Researcher: The target is a glycosyltransferase from Cronobacter, possibly a single domain of it, and the binder is a small designed protein.
Target sequence: MALALSQSDAVITHGGLNTVMDAIASATPLLVVPLAFDQPGVAARVEHCGIGQRISRFAGRRTFARKLKTLLGDDRCRARLVAMQRALA
Starting binder: PPPPGDFAVRVTRLSPDRARVKIIDGEEVVEFTASIEDVFEIVERYLSGEDEVVPRLVSARVEVRLEQ

Folding the sequences together gives this model.
């Protein structure tokens, strides 16, 4: 229920699968900041599937703001998420 | 498997440079309005593993509301 609002523009996360699945279920683009474990792989898959972007934990403030702003306006990413959301239903 | 993925920061754009930020940490949900640059600081500190830095920034405002 927490991600049901269509006004949600992006979700920022380390790449935990539960959070990624919640974002898909709510058609919310992802910005993944991988740290360790399987998170780099999850981040790469998110980016490859076109449902979000990854950003290095070493990236600076300006790179973060740029990617977040781009993601918040990315209609193609959102459309792909809507299609995936429908497939889950 | 990674730790439970309870943490999430949801950003909803309100204007070109302002956003509603919702921090979801388990059952705890905190909402506030911030600039996009403020979101970076909060997320960077929390994701870098600093001890509860994100709640610290938010709890300063929450403590004013709840404590008083």
């Amino acid at each position: 229920m927490a991600l049901a609002l269509s006004q949600s523009d992006a979700v920022i996360t380390h790449g935990g699968l539960n959070t990624v699945m919640d974002a898909i279920a709510s058609a919310t683009p992802l910005l993944v900041v991988p740290l360790a474990f399987d998170q780099p792989g999850v981040a790469a898959r998110v980016e490859h599937c076109g449902i979000g972007q990854r950003i290095s934990r070493f990236a600076g403030r300006r790179t973060f703001a740029r990617k977040l702003k781009t993601l918040l306006g990315d209609d193609r990413c959102r459309a792909r998420l809507v299609a995936m959301q429908r497939a889950l239903a | 498997p990674p730790p439970p993925g309870d943490f999430a920061v949801r950003v909803t754009r309100l204007s070109p440079d302002r956003a509603r930020v919702k921090i979801i940490d388990g059952e705890e949900v905190v909402e506030f309005t911030a600039s996009i640059e403020d979101v970076f600081e909060i997320v960077e500190r929390y994701l870098s593993g600093e001890d509860e830095v994100v709640p610290r920034l938010v709890s300063a405002r929450v403590e004013v509301r709840l404590e008083q």
Both the structures and the verdicts on binding here are computed, read from modelled complexes and how well their interfaces score, and nothing has been measured. Take Glu37Asp, on the binder's first helix. What does Glu37 do beforehand?

Modeller: It has no steady contact with the target. The calculation rates the substitution as neutral, so the starting design remains the working design. Asp37 only grazes the target's Arg61, and binder Thr12 now packs against the target's Asp9. The acidic charge is kept, which probably explains why so little changes.

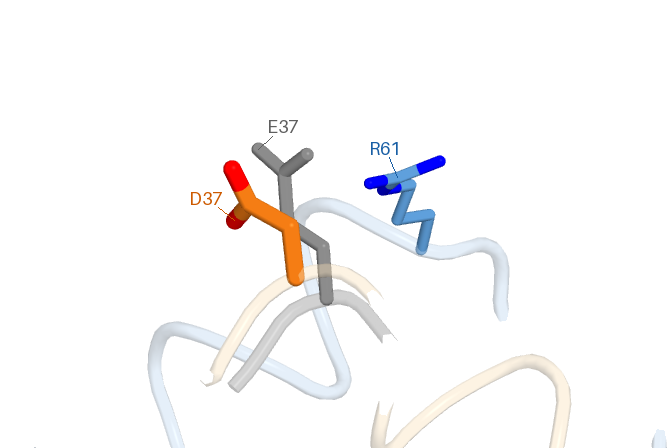
Glu37Asp in close-up, with the old side chain in gray, the new one in orange and the target's Arg61 in blue. Here and below, any dashes link polar atoms that lie close in one sampled model; the text goes by what most predictions agree on, which may be fewer bonds.

Researcher: On the same helix, what about Phe40Glu?

Modeller: Phe40 lies against the target's Gly60, Arg61 and Phe64. Replacing it is predicted to destabilize the complex, so the mutant is dropped. The model doesn't place Glu40 reliably enough to read its contacts. A likely reason is that a charged side chain is a poor substitute for an aromatic ring beside Phe64.

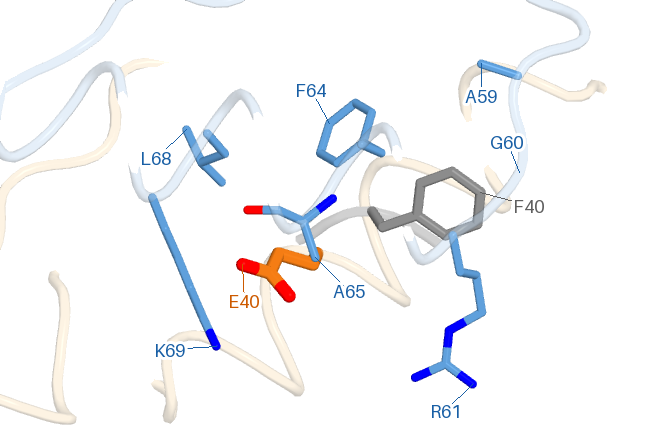
Phe40Glu in close-up, with the target's Ala59, Gly60, Arg61, Phe64, Ala65, Leu68 and Lys69.

Researcher: Now the first strand: Thr12Asn. Thr12 packs against the target's Gln7.

Modeller: The substitution is predicted to be harmless, no better and no worse, and the working design stands. The Asn12 side chain forms a hydrogen bond with the backbone of Gln7. One polar residue replaces another here, so the new bond may simply make up for the lost packing.

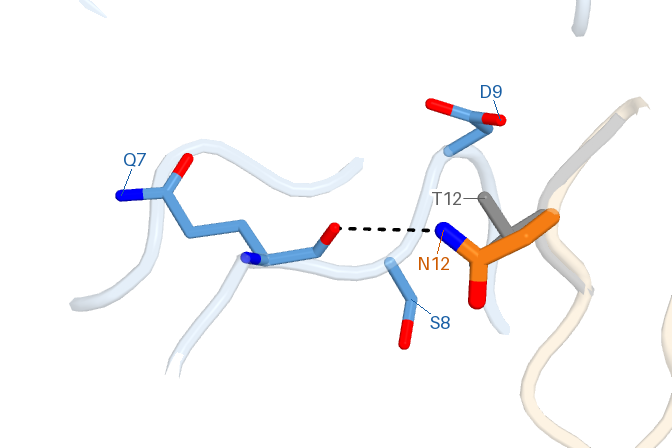
Thr12Asn in close-up, with the target's Gln7, Ser8 and Asp9.

Researcher: And Ile24Met, on the second strand?

Modeller: Ile24 has no steady contact with the target. Predicted affinity barely moves, and the mutant isn't carried forward. Met24 makes no steady contact either, though elsewhere binder Thr12 gains a hydrogen bond and packing with the target's Asp9. Swapping one hydrophobic side chain for another away from the interface would be expected to matter little.

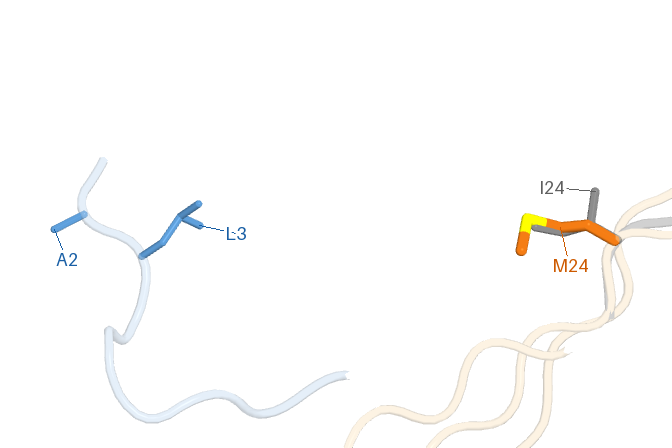
Ile24Met in close-up, with the target's Ala2 and Leu3 the nearest residues drawn.

Researcher: Back on the first helix, Val39 lightly touches the target's Ile12, Phe64 and Leu68. What does Val39Glu do?

Modeller: It is disfavored by the calculation, and the working design is kept. The new side chain has no dependable position in the model. Those three target residues are all hydrophobic, so a charge is probably unwelcome among them, even where the original contact is light.

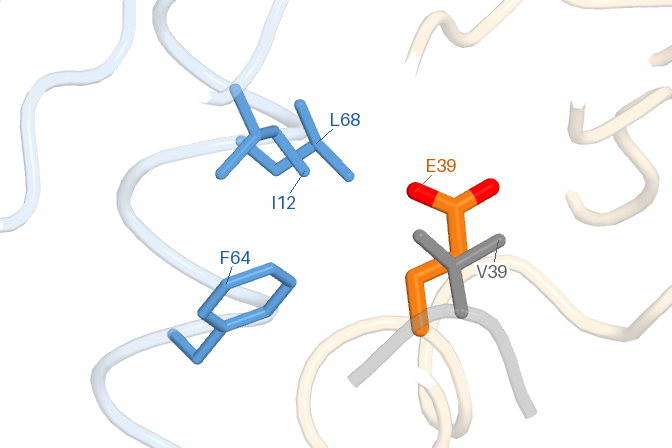
Val39Glu in close-up, with the target's Ile12, Phe64 and Leu68.

Researcher: Gly5Met is in the loop before the first strand. Does Gly5 contribute anything?

Modeller: Its backbone hydrogen-bonds to the target's Thr19. Even so, the substitution leaves the predicted binding about where it was, and the working design is unchanged. Met5 has no steady contact, so the Thr19 bond is gone from the model. That suggests this bond matters little to the prediction.

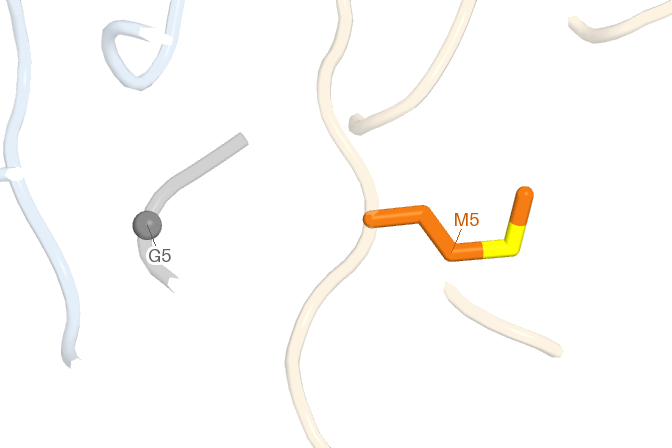
Gly5Met in close-up, the old binder laid onto the new model, with no target residue near enough to draw.

Researcher: Then Ile36Ser. Ile36 is on the first helix and packs against the target's Ala65 and Lys69.

Modeller: The modelled interaction gets weaker, so Ile36 stays. Ser36 can't be placed with confidence. Serine is smaller and polar, and it probably can't replace the hydrophobic contact that isoleucine gives.

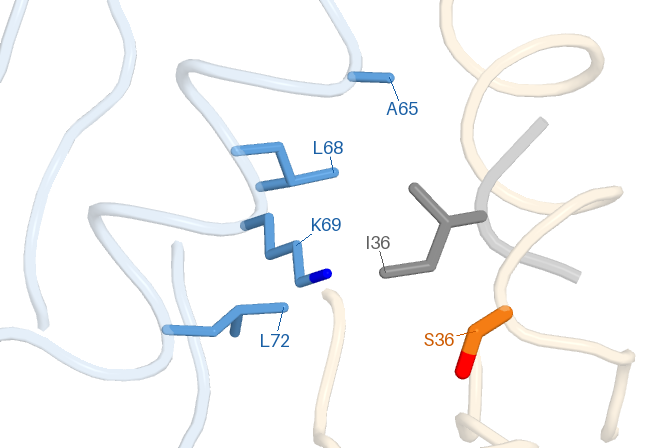
Ile36Ser in close-up, with the target's Ala65, Leu68, Lys69 and Leu72.

Researcher: Farther along that helix, Leu47 packs against the target's His14 and Val33. What follows from Leu47Glu?

Modeller: This substitution is predicted to stabilize the complex, and the mutant becomes the working design. Glu47 still packs against His14 but no longer against Val33. Elsewhere, binder Val43 loses its packing on Ile12 and Phe64, while binder Val11 gains packing on Ile12. An acidic side chain may simply suit the polar His14 better than leucine does.

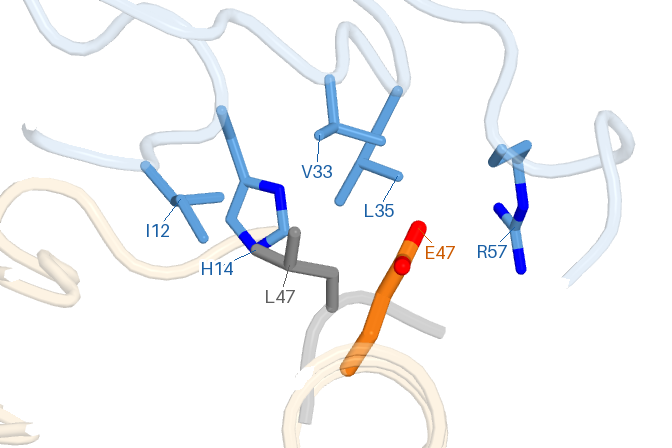
Leu47Glu in close-up, with the target's Ile12, His14, Val33, Leu35 and Arg57.

Researcher: With Glu47 in place, consider Ile36Leu. Ile36 now packs against the target's Ala65, Leu68 and Lys69.

Modeller: Predicted affinity falls, and the mutant is rejected. Leu36 reaches Leu68, Lys69 and Leu72 but leaves Ala65. Other binder contacts go too: Pro3 with Phe37, Arg10 with Ser26, and Val39 with Leu68. Leucine is as hydrophobic as isoleucine but branches differently, so side-chain shape probably matters here as well as polarity.

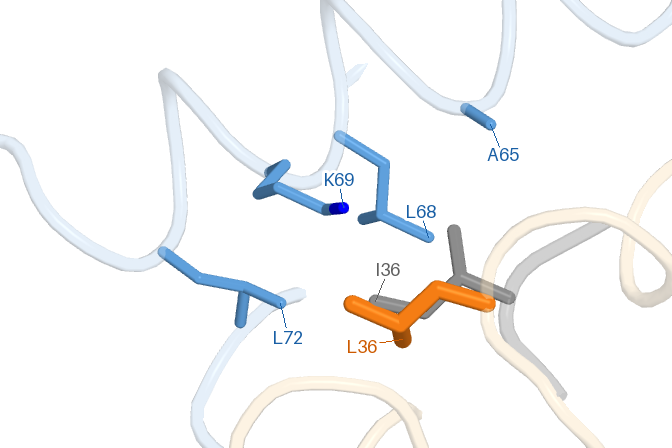
Ile36Leu in close-up, with the target's Ala65, Leu68, Lys69 and Leu72.

Researcher: On the first strand, Phe7 lightly touches the target's Ile12, Thr13, His14 and Thr19. What does Phe7Pro do?

Modeller: It is predicted to be very harmful, a large drop, and the working design holds. Pro7 has no trustworthy placement. Proline restricts the backbone and lacks its NH group, so it probably upsets a strand that pairs with the target through its backbone.

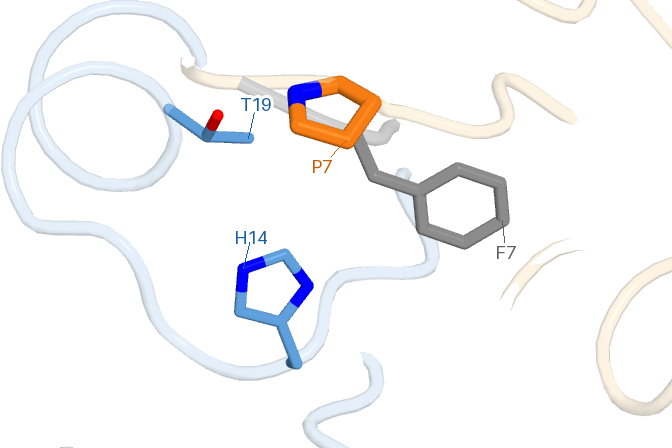
Phe7Pro in close-up, with the target's His14 and Thr19.

Researcher: Position 40 again, this time Phe40Gln. In the working design Phe40 packs against the target's Phe64.

Modeller: The calculation favors this one, and it is carried forward as the new working design. The Gln40 side chain hydrogen-bonds to the backbone of Ala59 and Arg61 and still packs against Phe64. Binder Arg10 gains a hydrogen bond to Thr28 and Val11 gains packing on Leu68, while Pro3 loses Phe37. Glutamine is polar but uncharged, which may let it serve both the backbone and the ring. Glutamate was tried before Glu47 was present, so the two results aren't a strict comparison.

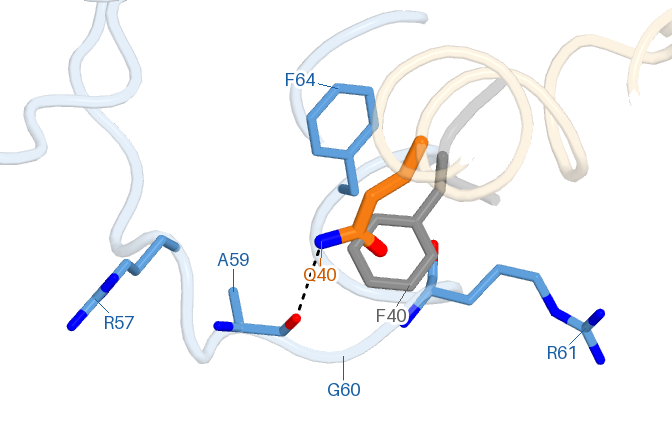
Phe40Gln in close-up, with the target's Arg57, Ala59, Gly60, Arg61 and Phe64.

Researcher: What about Pro4Ser, in the loop near the start of the chain?

Modeller: Pro4 has no steady contact with the target, and neither does Ser4. The predicted binding is essentially unchanged, so proline is kept. There are small shifts elsewhere: binder Phe7 packs against His14, and Glu37 trades its packing on Ala65 for a backbone hydrogen bond to Arg61. A residue this far from the target has little direct influence to lose.

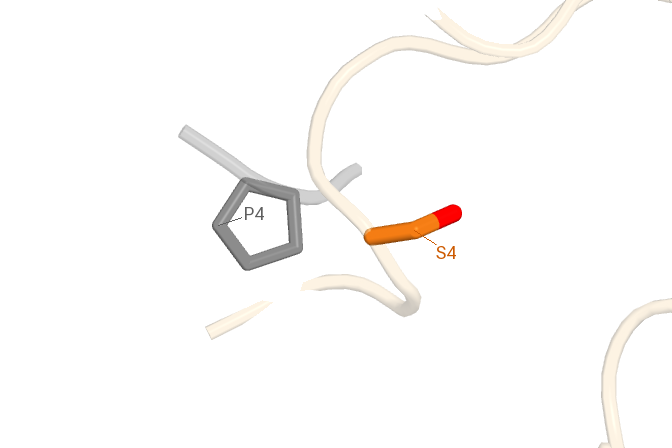
Pro4Ser in close-up, with no target residue near enough to draw.

Researcher: Arg13Gln is on the first strand. Arg13 pairs backbone to backbone with the target's Ser8 and packs against Leu72.

Modeller: The modelled interaction is neither stronger nor weaker to any meaningful degree, and the working design keeps its arginine. Gln13 retains both the Ser8 pairing and the Leu72 packing, and binder Asp6 now packs against Gly16. The positive charge therefore seems dispensable here, presumably because the backbone bonding doesn't depend on it.

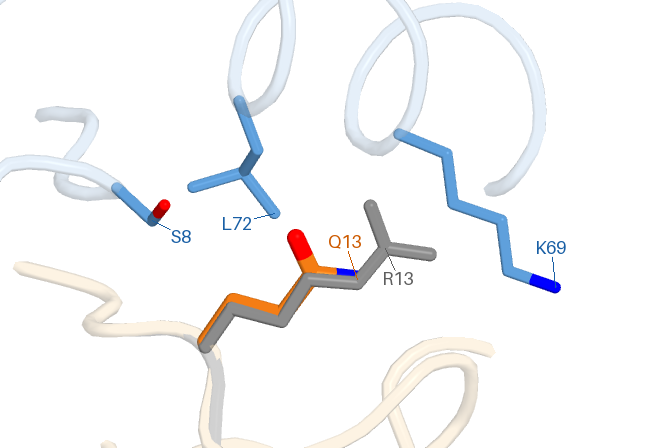
Arg13Gln in close-up, with the target's Ser8, Lys69 and Leu72.

Researcher: Return to position 7 with Phe7Gln. Phe7 now lightly touches Thr13, His14 and Thr19.

Modeller: The substitution is predicted to be harmless but no gain, so Phe7 remains. Gln7 still brushes Thr13 and Thr19 but not His14, and the backbone of binder Asp6 gains a hydrogen bond to Thr19. The aromatic ring made only light contact, which may be why it can be spared.

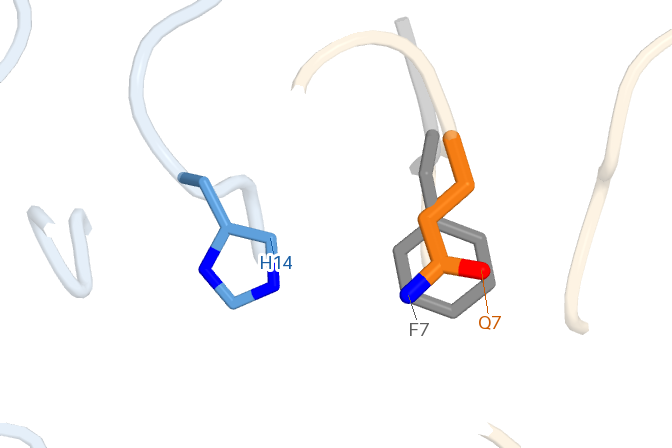
Phe7Gln in close-up, with the target's His14.

Researcher: And its neighbor, Asp6Glu? Asp6 sits in the loop and lightly touches the target's Asn18 and Thr19.

Modeller: Predicted affinity holds level, and the working design is retained. Glu6 does form a hydrogen bond with Thr19. Glutamate has the same charge and a longer reach, which may account for the bond, but the prediction gives it no clear credit.

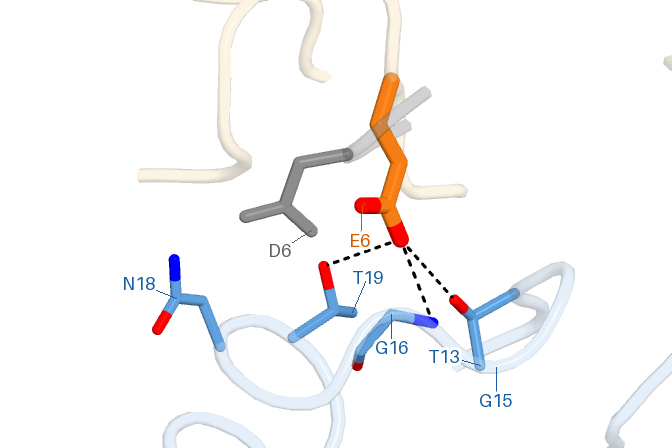
Asp6Glu in close-up, with the target's Thr13, Gly15, Gly16, Asn18 and Thr19.

Researcher: Glu44Arg reverses a charge on the first helix. Glu44 lightly touches the target's Arg57.

Modeller: The complex is predicted to be more stable with arginine, and this mutant becomes the working design. The Arg44 side chain hydrogen-bonds to the backbone of Arg57 and Ala59. Binder Glu37 loses its packing on Ala65, and Val39 loses Phe64. Charge alone would argue against an arginine near Arg57, so the likelier reason is its length and its capacity for hydrogen bonding.

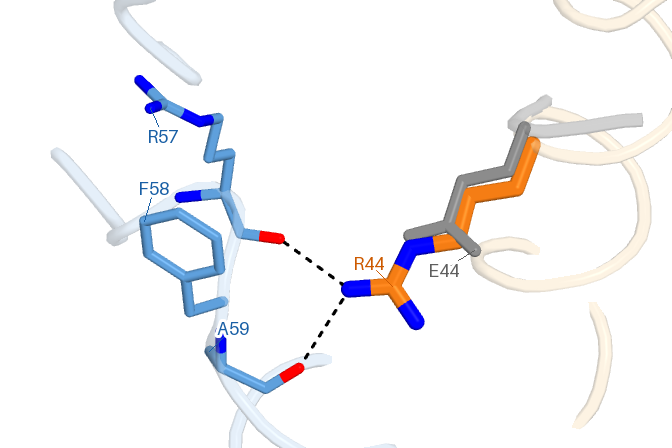
Glu44Arg in close-up, with the target's Arg57, Phe58 and Ala59.

Researcher: Position 7 once more: Phe7His. The old side chain still touches Thr13, His14 and Thr19 lightly.

Modeller: The substitution is predicted to destabilize the complex, and phenylalanine stays. Yet His7 makes the same light contacts with the same residues, so the contacts don't explain the loss.

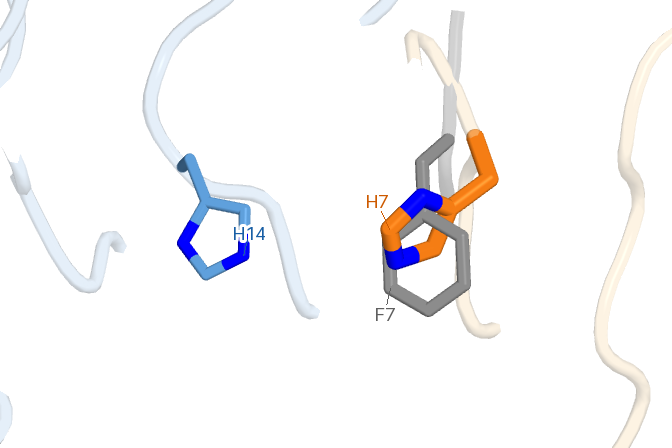
Phe7His in close-up, with the target's His14.

Researcher: Then Asp51Leu, in the loop after the first helix.

Modeller: Asp51 has no steady contact with the target. The prediction stays flat, and the working design isn't replaced. Leu51 makes no steady contact either, although binder Val39 regains packing on Phe64. Distance from the target is the simplest reason for the small effect.

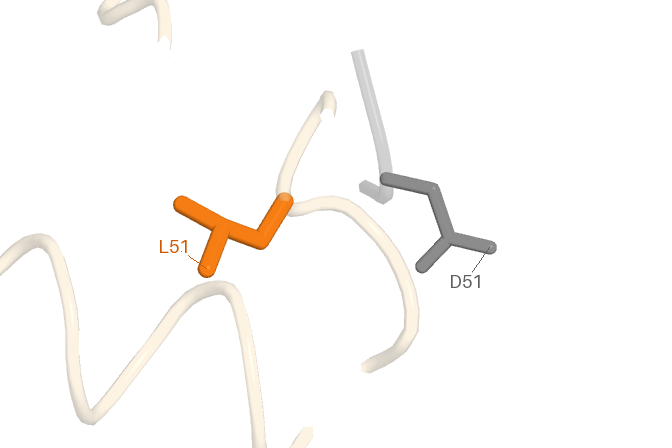
Asp51Leu in close-up, with no target residue near enough to draw.

Researcher: Which design stands as the best overall?

Modeller: The one carrying Leu47Glu, Phe40Gln and Glu44Arg together. It is predicted to bind far better than the starting design, and its modelled interface is confident.
Final binder: PPPPGDFAVRVTRLSPDRARVKIIDGEEVVEFTASIEDVQEIVRRYESGEDEVVPRLVSARVEVRLEQ

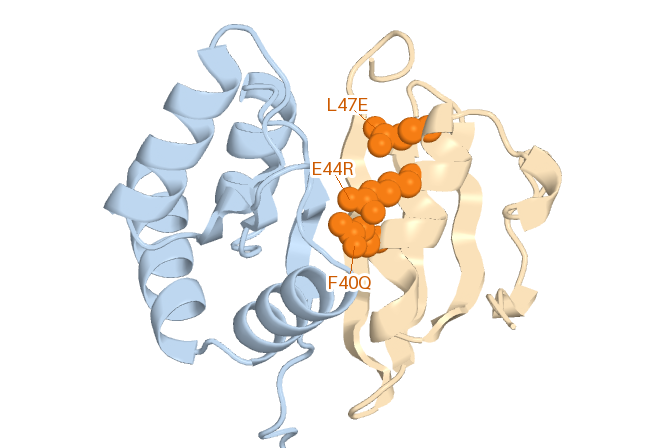
The whole final complex, with the target in pale blue, the binder in pale orange and the side chains that differ from the start as orange spheres.

Researcher: What does this target want from a binder?

Modeller: The predictions favor two elements working together. The binder's first strand pairs with the target's edge strand through its backbone, with Val9 on Ile12, Val11 on Ala10 and Arg13 on Ser8. Side chains there look more negotiable: Thr12Asn and Arg13Gln change little. Arg10 forms a salt bridge with Asp9 and hydrogen bonds to Ser26 and Thr28 in the final model, but it was never varied. At position 7, proline is best avoided; glutamine is tolerated and histidine is not, for reasons that remain unclear.

The first helix needs two kinds of surface. Toward Leu68 and Lys69, position 36 favors isoleucine over both serine and leucine, and position 39 favors valine over a charged glutamate. Toward the target's loop from Arg57 to Arg61, the predictions favor side chains that can hydrogen-bond to exposed backbone: glutamine at 40, which also packs on Phe64, and arginine at 44. Glutamate at 40 is disfavored, at least in the starting design. At 47, glutamate beside His14 is preferred to leucine.

Changes at positions 4, 24 and 51, away from the target, bring no predicted gain. Nor does every added hydrogen bond help, as Thr12Asn and Asp6Glu show. Each improvement was judged on top of the ones before it, so how much each would give alone in the starting design is known only for Leu47Glu.